The target is an anti-sigma factor antagonist from Bacillaceae.

Target sequence: MNILIDVRDLNDSKYVTIRGEIDVYTAPELKEQLLPISEMEKVNMIVDLRGVSYLDSTGLGVFIGIFKNVQKNHGEFKLVGLSERLERLFSITGLSEIMTIERKLEGELT

Starting nanobody, numbered sequentially rather than by an antibody scheme: QVQLVESGGGLVQAGGSLRLSCAASGSISGMAIMGWYRQAPGKQRELVAAITSSGDTVYADSVKGRFTLSRDNAKNTVYLQMNSLKPEDTAVYYCNVLLSDSYWGQGTQVTVSS

Predicted complex (target, then binder):
């Protein structure tokens, strides 16, 4: 099980693209790569999940922790590109009421 | 199969406090996210608070600063300390455990009188 994580500067935002499965085996690397970004003061962090085929409670826990860190450092955190399955997961858990989540897949990165 | 035992609900006057607890038993991995949801009559169920296995917490805006969620991983138990209760906190409170599946408690009534 592998994930690919790409981090880009896009305008004043850190744009993170993730591809693969997020589970107990891959979550540690995901956290390791995202944590330093989440600690930046006033970061605008966008995480694109269009390439994520699987996300469980372990992965949700990483995103919750990253979200809390971004808020603590006065930043903004947004999830984009969610599949219908992932949208449902965030909806049924109520996390969509707490985190900024864009339900539409982005067709182009600008 | 996961079994959830909720306790601590009841009737309290506005400004009062209650402490809810939820003990989970059965096959639980240490990776579960645990939390509390509530549903008032005629309203949709809403997330109140959730806590990760590492101890990170999220709260609904309506309860921030008044409610504190904590977790004892050794006992697979979560506690919701509810302070400064308001009539609008009146609802059935449900414990939730999220693993690969979602598990729900039976619900406990919290009634806050004005």
């Amino acid at each position: 099980m592998n994930i690919l994580i790409d981090v880009r500067d896009l305008n004043d935002s850190k744009y993170v693209t993730i591809r693969g499965e997020i589970d107990v085996y891959t979550a540690p690397e995901l956290k390791e790569q995202l944590l330093p970004i989440s600690e930046m003061e006033k970061v605008n962090m966008i995480v694109d999940l269009r390439g994520v085929s699987y996300l469980d409670s372990t992965g949700l826990g990483v995103f919750i922790g990253i979200f809390k860190n971004v808020q603590k450092n006065h930043g903004e955190f947004k999830l984009v590109g969610l599949s219908e399955r992932l949208e449902r997961l965030f909806s049924i858990t109520g996390l969509s009421e707490i985190m900024t989540i864009e339900r539409k897949l982005e067709g182009e990165l600008t | 199969q996961v079994q959830l035992v909720e306790s601590g609900g009841g009737l309290v006057q506005a400004g009062g406090s209650l402490r809810l607890s939820c003990a989970a038993s059965g096959s639980i991995s240490g990776m579960a996210i645990m939390g509390w949801y509530r549903q008032a009559p005629g309203k949709q169920r809403e997330l109140v608070a959730a806590i990760t296995s590492s101890g990170d917490t999220v709260y609904a805006d309506s309860v921030k600063g008044r409610f504190t969620l904590s977790r004892d991983n050794a006992k697979n138990t979560v506690y919701l300390q509810m302070n400064s209760l308001k009539p609008e906190d009146t609802a059935v409170y449900y414990c939730n455990v999220l693993l690969s599946d979602s598990y729900w408690g039976q619900g406990t009534q919290v009634t806050v009188s004005s």

All structures and outcomes here are computed, so every statement about binding reflects a prediction of the interface and not a measurement.

## Round 1: D56E

D56E, in CDR2 of the nanobody, is predicted to bind far worse than the starting design, which is the first reference. The original aspartate packs against target G65, a helical position with no side chain. With glutamate, no reliable complex emerges. Since the charge is unchanged, the extra methylene may fit poorly this close to the helix backbone. The substitution is dropped.

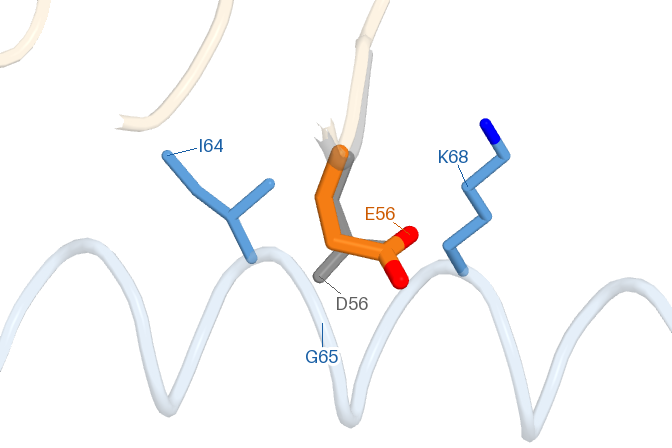
D56E near target I64, G65 and K68, with the old side chain in gray, the new one in orange and target residues in blue. In every panel, a dashed line is a polar contact in that particular model; a bond that most other predictions lack is treated as absent in the text.

## Round 2: S100R

The CDR3 substitution S100R is predicted to be advantageous. Serine has no consistent contact with the target, whereas arginine just reaches Y54 in a target loop. A long side chain ending in hydrogen-bond donors plausibly suits this tyrosine, although the contact is light at this stage. The variant becomes the reference.

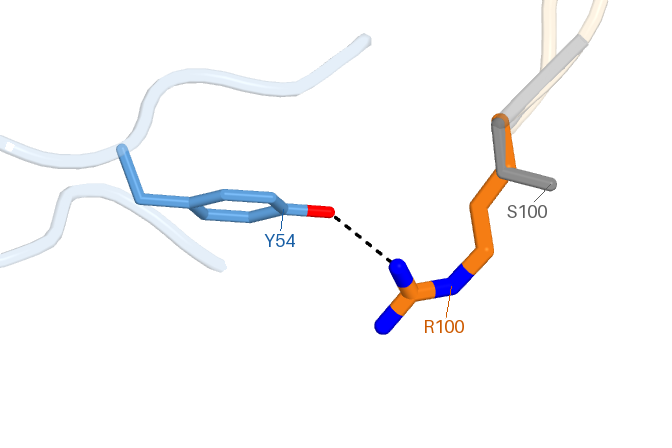
The S100R substitution beside target Y54.

## Round 3: L99R

With L99R, also in CDR3, the nanobody is predicted to bind better than the reference. Leucine and arginine both merely graze target S57, so the contacts at this position do not explain the gain. The new reference carries L99R+S100R, and in its model nanobody R100 forms a hydrogen bond to target Y54.

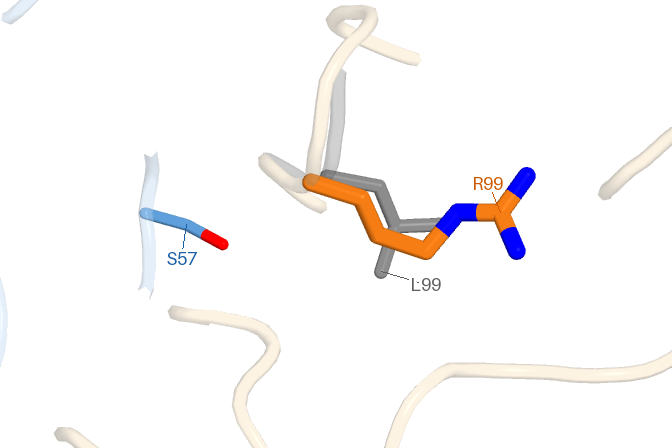
Position 99 of the nanobody in L99R, with target S57.

## Round 4: I33L+D56K

The pair I33L+D56K is predicted to be severely damaging. In the reference, I33 of CDR1 packs on target S57 and L60, and D56 of CDR2 lies against target G65. The variant cannot be placed on the target with confidence. Leucine moves the branch point of a packed side chain, while lysine adds length and a positive charge near target K68. Either could be responsible, and neither is kept.

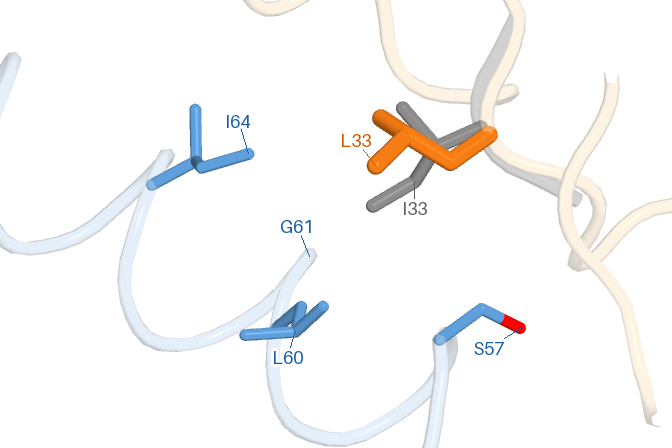
I33L, with the variant superimposed on the reference pose, among target S57, L60, G61 and I64.

## Round 5: L98H

L98H, in CDR3, is predicted to bind much worse. Leucine makes only light contact with target S57, L60 and T93, yet the histidine variant has no dependable binding pose. A polar ring may be unwelcome near target L60, but such marginal contacts hardly account for a loss this large. The reference keeps leucine.

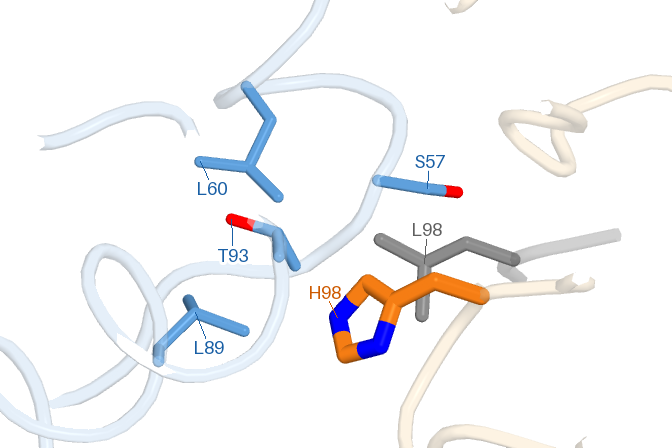
L98H shown with target S57, L60, L89 and T93.

## Round 6: T52K

A large loss of binding is predicted for T52K in CDR2. Threonine packs on target G61 and I64, where the glycine lets a compact side chain approach the helix closely. Lysine yields no trustworthy model of the complex, probably because a long, charged side chain finds neither room nor a counter-charge there. T52K is discarded.

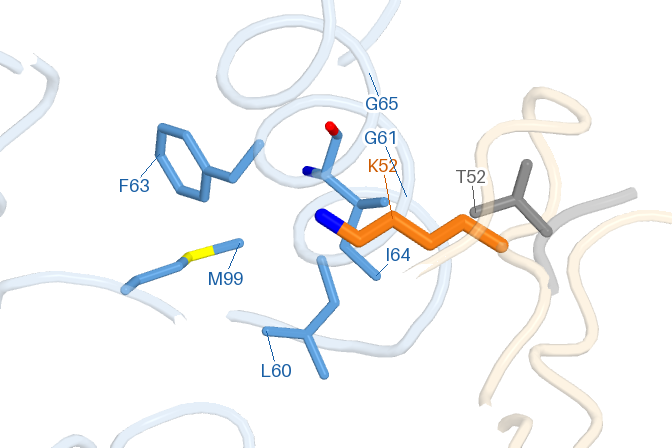
T52K overlaid on the reference pose, with target L60, G61, F63, I64, G65 and M99.

## Round 7: I33S

The CDR1 variant I33S is predicted to bind far worse than the reference. Isoleucine's packing on target S57 and L60 gives way to a backbone hydrogen bond with target S57. Elsewhere, nanobody L47 gains packing on target L95, and nanobody V58 on target I64. However, the hydrogen bonds from nanobody T57 to target K68 and from nanobody R100 to target Y54 disappear. These scattered changes suggest that the interface shifts without the nonpolar bulk of isoleucine, which is retained.

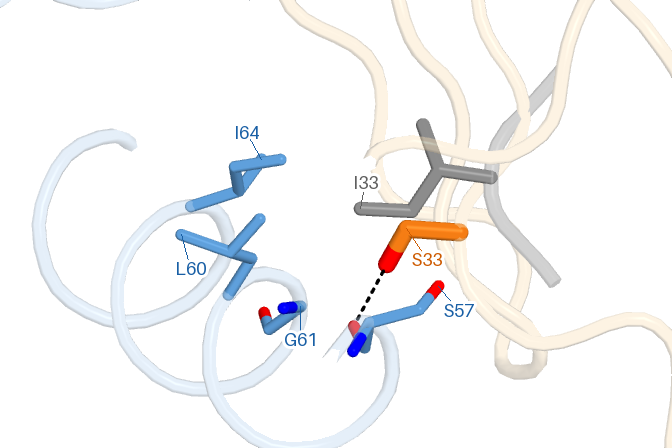
I33S with target residues S57, L60, G61 and I64.

## Round 8: R100K

R100K, in CDR3, is predicted to be tolerated, with no clear change in binding. Arginine hydrogen-bonds to target Y54, whereas lysine only brushes it. That bond therefore seems dispensable, and the length or positive charge that both residues share may matter more. The reference stays as it is.

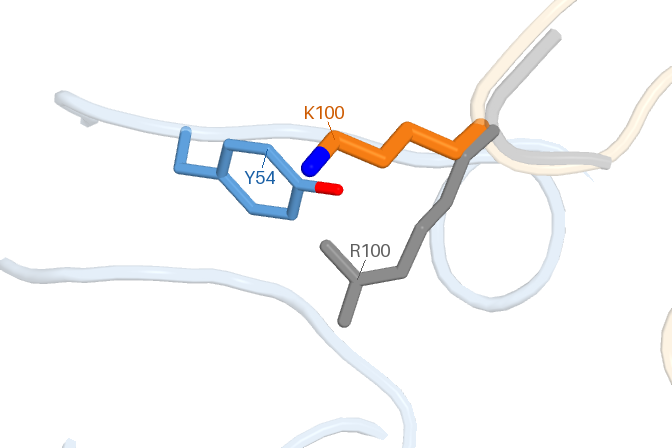
R100K next to target Y54.

## Round 9: T57E

Predicted binding is about the same with T57E in CDR2. Threonine and glutamate make the same backbone hydrogen bond to target K68, an interaction that need not depend on the side chain. Placing an acid near this lysine produces no salt bridge in the model and no evident benefit, so threonine remains.

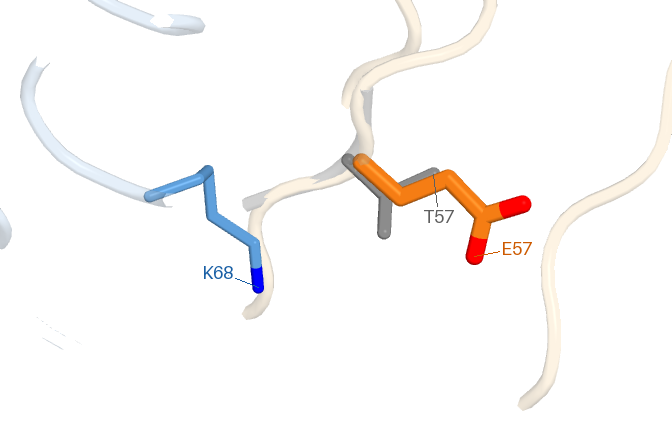
The T57E substitution and target K68.

## Round 10: D56M+Y59T

Together, the CDR2 substitutions D56M+Y59T are predicted to be highly damaging. Before the change, nanobody D56 packs on target G65 and nanobody Y59 has a faint contact with target I98. Afterwards, the binding pose is uncertain. Methionine is the likelier cause, since every longer residue tried at nanobody position 56, whether acidic, basic or neutral, has accompanied a large predicted loss. This round alone cannot separate the two substitutions, and both are set aside.

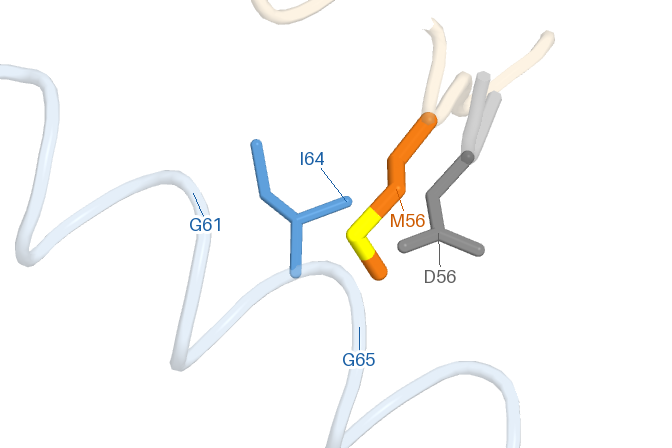
D56M in the vicinity of target G61, I64 and G65.

## Round 11: T57Y

With T57Y in CDR2, predicted binding is much worse. The reference has a backbone hydrogen bond from this position to target K68, while the tyrosine variant settles into no convincing pose. Because glutamate is tolerated, threonine itself is not required. The bulky aromatic ring may instead disturb how the loop presents its backbone. The substitution is not adopted.

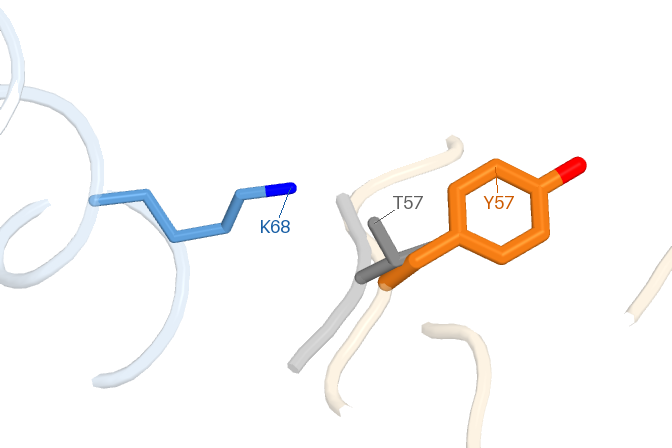
T57Y alongside target K68.

## Round 12: L98I

L98I, in CDR3, is predicted to bind far worse. Leucine lightly touches target S57, L60 and T93, and its isomer gives no reliable complex. Size and hydrophobicity are conserved, which points to shape: branching next to the backbone could alter the conformation of CDR3. The contacts cannot confirm this, and the reference is unchanged.

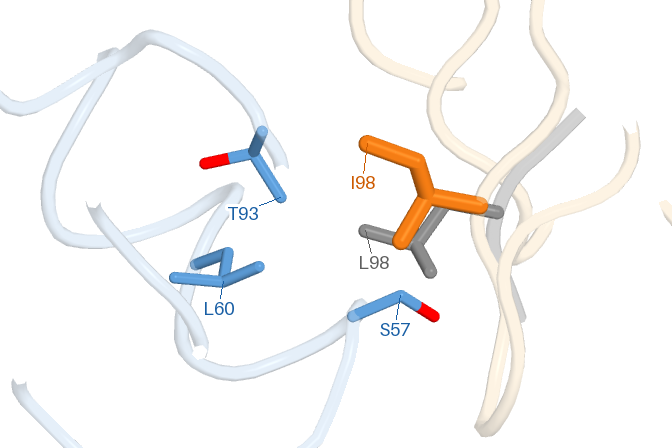
L98I with target S57, L60 and T93.

## Round 13: M31H+S102M

The combination M31H+S102M is predicted to bind better than the reference. In CDR1, methionine packs only on target T58. Histidine keeps that contact, adds packing on target V24 and makes a backbone hydrogen bond to target S57. In CDR3, S102 has no stable contact, whereas methionine packs on target I92 and T93, a largely nonpolar patch suited to its flexible side chain. Nanobody R99 also gains a hydrogen bond between its backbone and that of target S57.

Both substitutions extend the interface, so the gain cannot be assigned to either alone. They join L99R+S100R in the new reference.

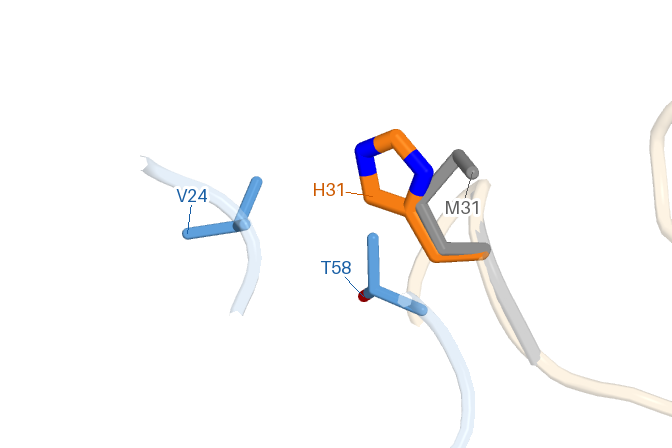
M31H with target V24 and T58.

## Round 14: A32N

A32N, in CDR1, is predicted to be damaging. Alanine and asparagine each just touch target S57, and the differences lie elsewhere. Nanobody I33 gains packing on target I64, nanobody T52 packs on target G61, and nanobody D56 forms a salt bridge with target K68. Against this, nanobody H31 loses its packing on target V24, and the backbone hydrogen bonds from nanobody T57 to target K68 and from nanobody R99 to target S57 are lost. The larger, polar residue appears to shift the fit in a way that the new contacts do not offset. Alanine is kept.

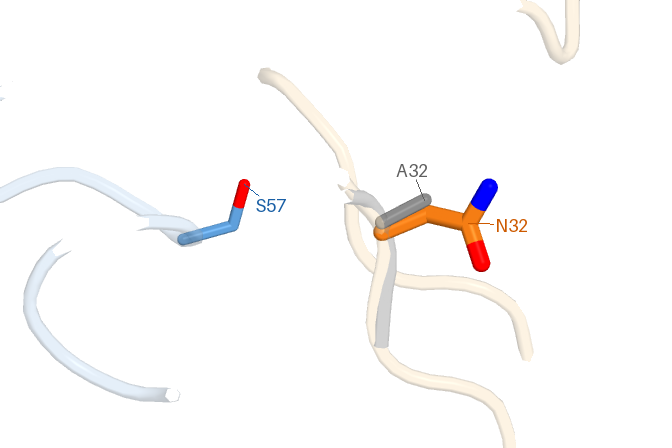
A32N close to target S57.

## Round 15: Y59T

On its own, Y59T in CDR2 is predicted to be tolerated, leaving binding essentially unchanged. Both tyrosine and threonine graze target I98, so the ring seems to contribute little. This supports D56M as the damaging substitution in round 10, although the reference has since changed. Y59T is not carried forward.

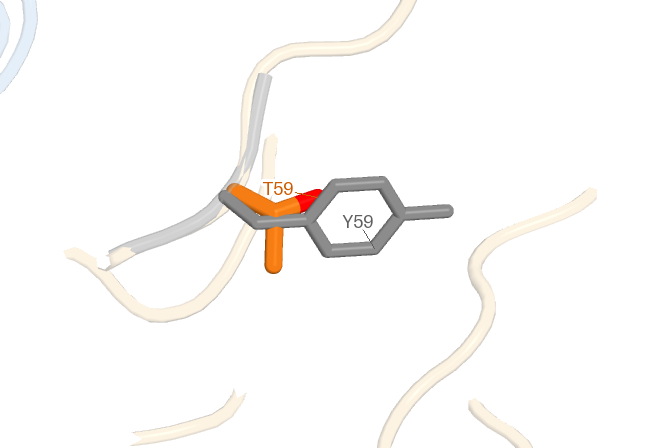
Y59T, with no target residue near enough to be drawn.

## Round 16: Y59T+L98F

Y59T+L98F is predicted to bind about as well as the reference. Nanobody position 59 keeps its slight contact with target I98. In CDR3, leucine's light contacts with target S57, L60 and T93 are replaced by phenylalanine packing on target D56, S57, L60 and L89. Nanobody R99 adds a salt bridge to target D56 and a backbone hydrogen bond to target S57. Despite the richer contacts, there is no net predicted gain, and the pair is not kept.

Position 98 of the nanobody thus seems to accept nonpolar residues that do not branch next to the backbone, though histidine and isoleucine were tried on an earlier reference.

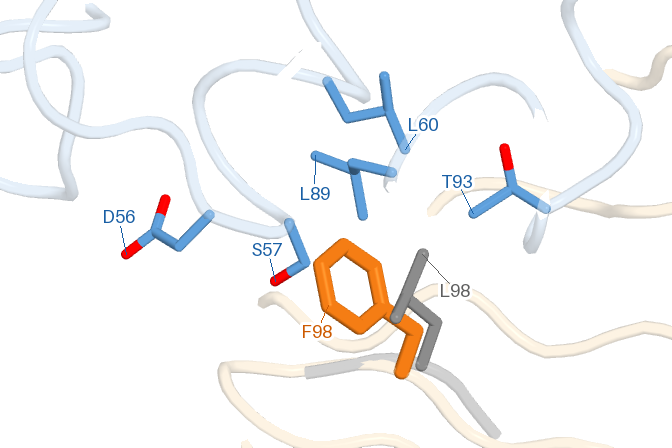
L98F among target D56, S57, L60, L89 and T93.

## Final design and target preferences

The best design is that of round 13, M31H+L99R+S100R+S102M. It has a confidently modelled interface and is predicted to bind far better than the starting nanobody.

Final sequence: QVQLVESGGGLVQAGGSLRLSCAASGSISGHAIMGWYRQAPGKQRELVAAITSSGDTVYADSVKGRFTLSRDNAKNTVYLQMNSLKPEDTAVYYCNVLRRDMYWGQGTQVTVSS

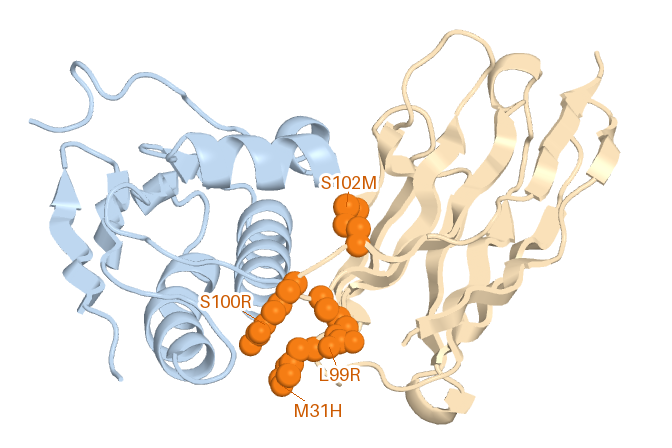
The final complex, with the target in pale blue, the nanobody in pale orange and side chains that differ from the start as orange spheres.

The predictions favor preserving a closely fitted core. This means nonpolar nanobody I33 on target S57 and L60, compact nanobody T52 and D56 against target I64 and G65, and the backbone hydrogen bond from nanobody T57 to target K68. The unvaried nanobody residues Y37, L47 and V58 complete the surface, contacting target T93, G94 and I98, and F67 and I98, respectively.

Predicted gains come from CDR3 and possibly CDR1. They favor arginine at nanobody position 99, a long basic residue at 100 near target Y54, and the pair of H31 on target V24 and T58 with M102 on target I92 and T93. Nanobody position 59 can be tyrosine or threonine.

In the nanobody, the predictions argue against longer side chains at 52 and 56, asparagine at 32, serine at 33, tyrosine at 57, and histidine or isoleucine at 98. An added hydrogen bond or salt bridge does not by itself bring better predicted binding, particularly when established contacts are lost.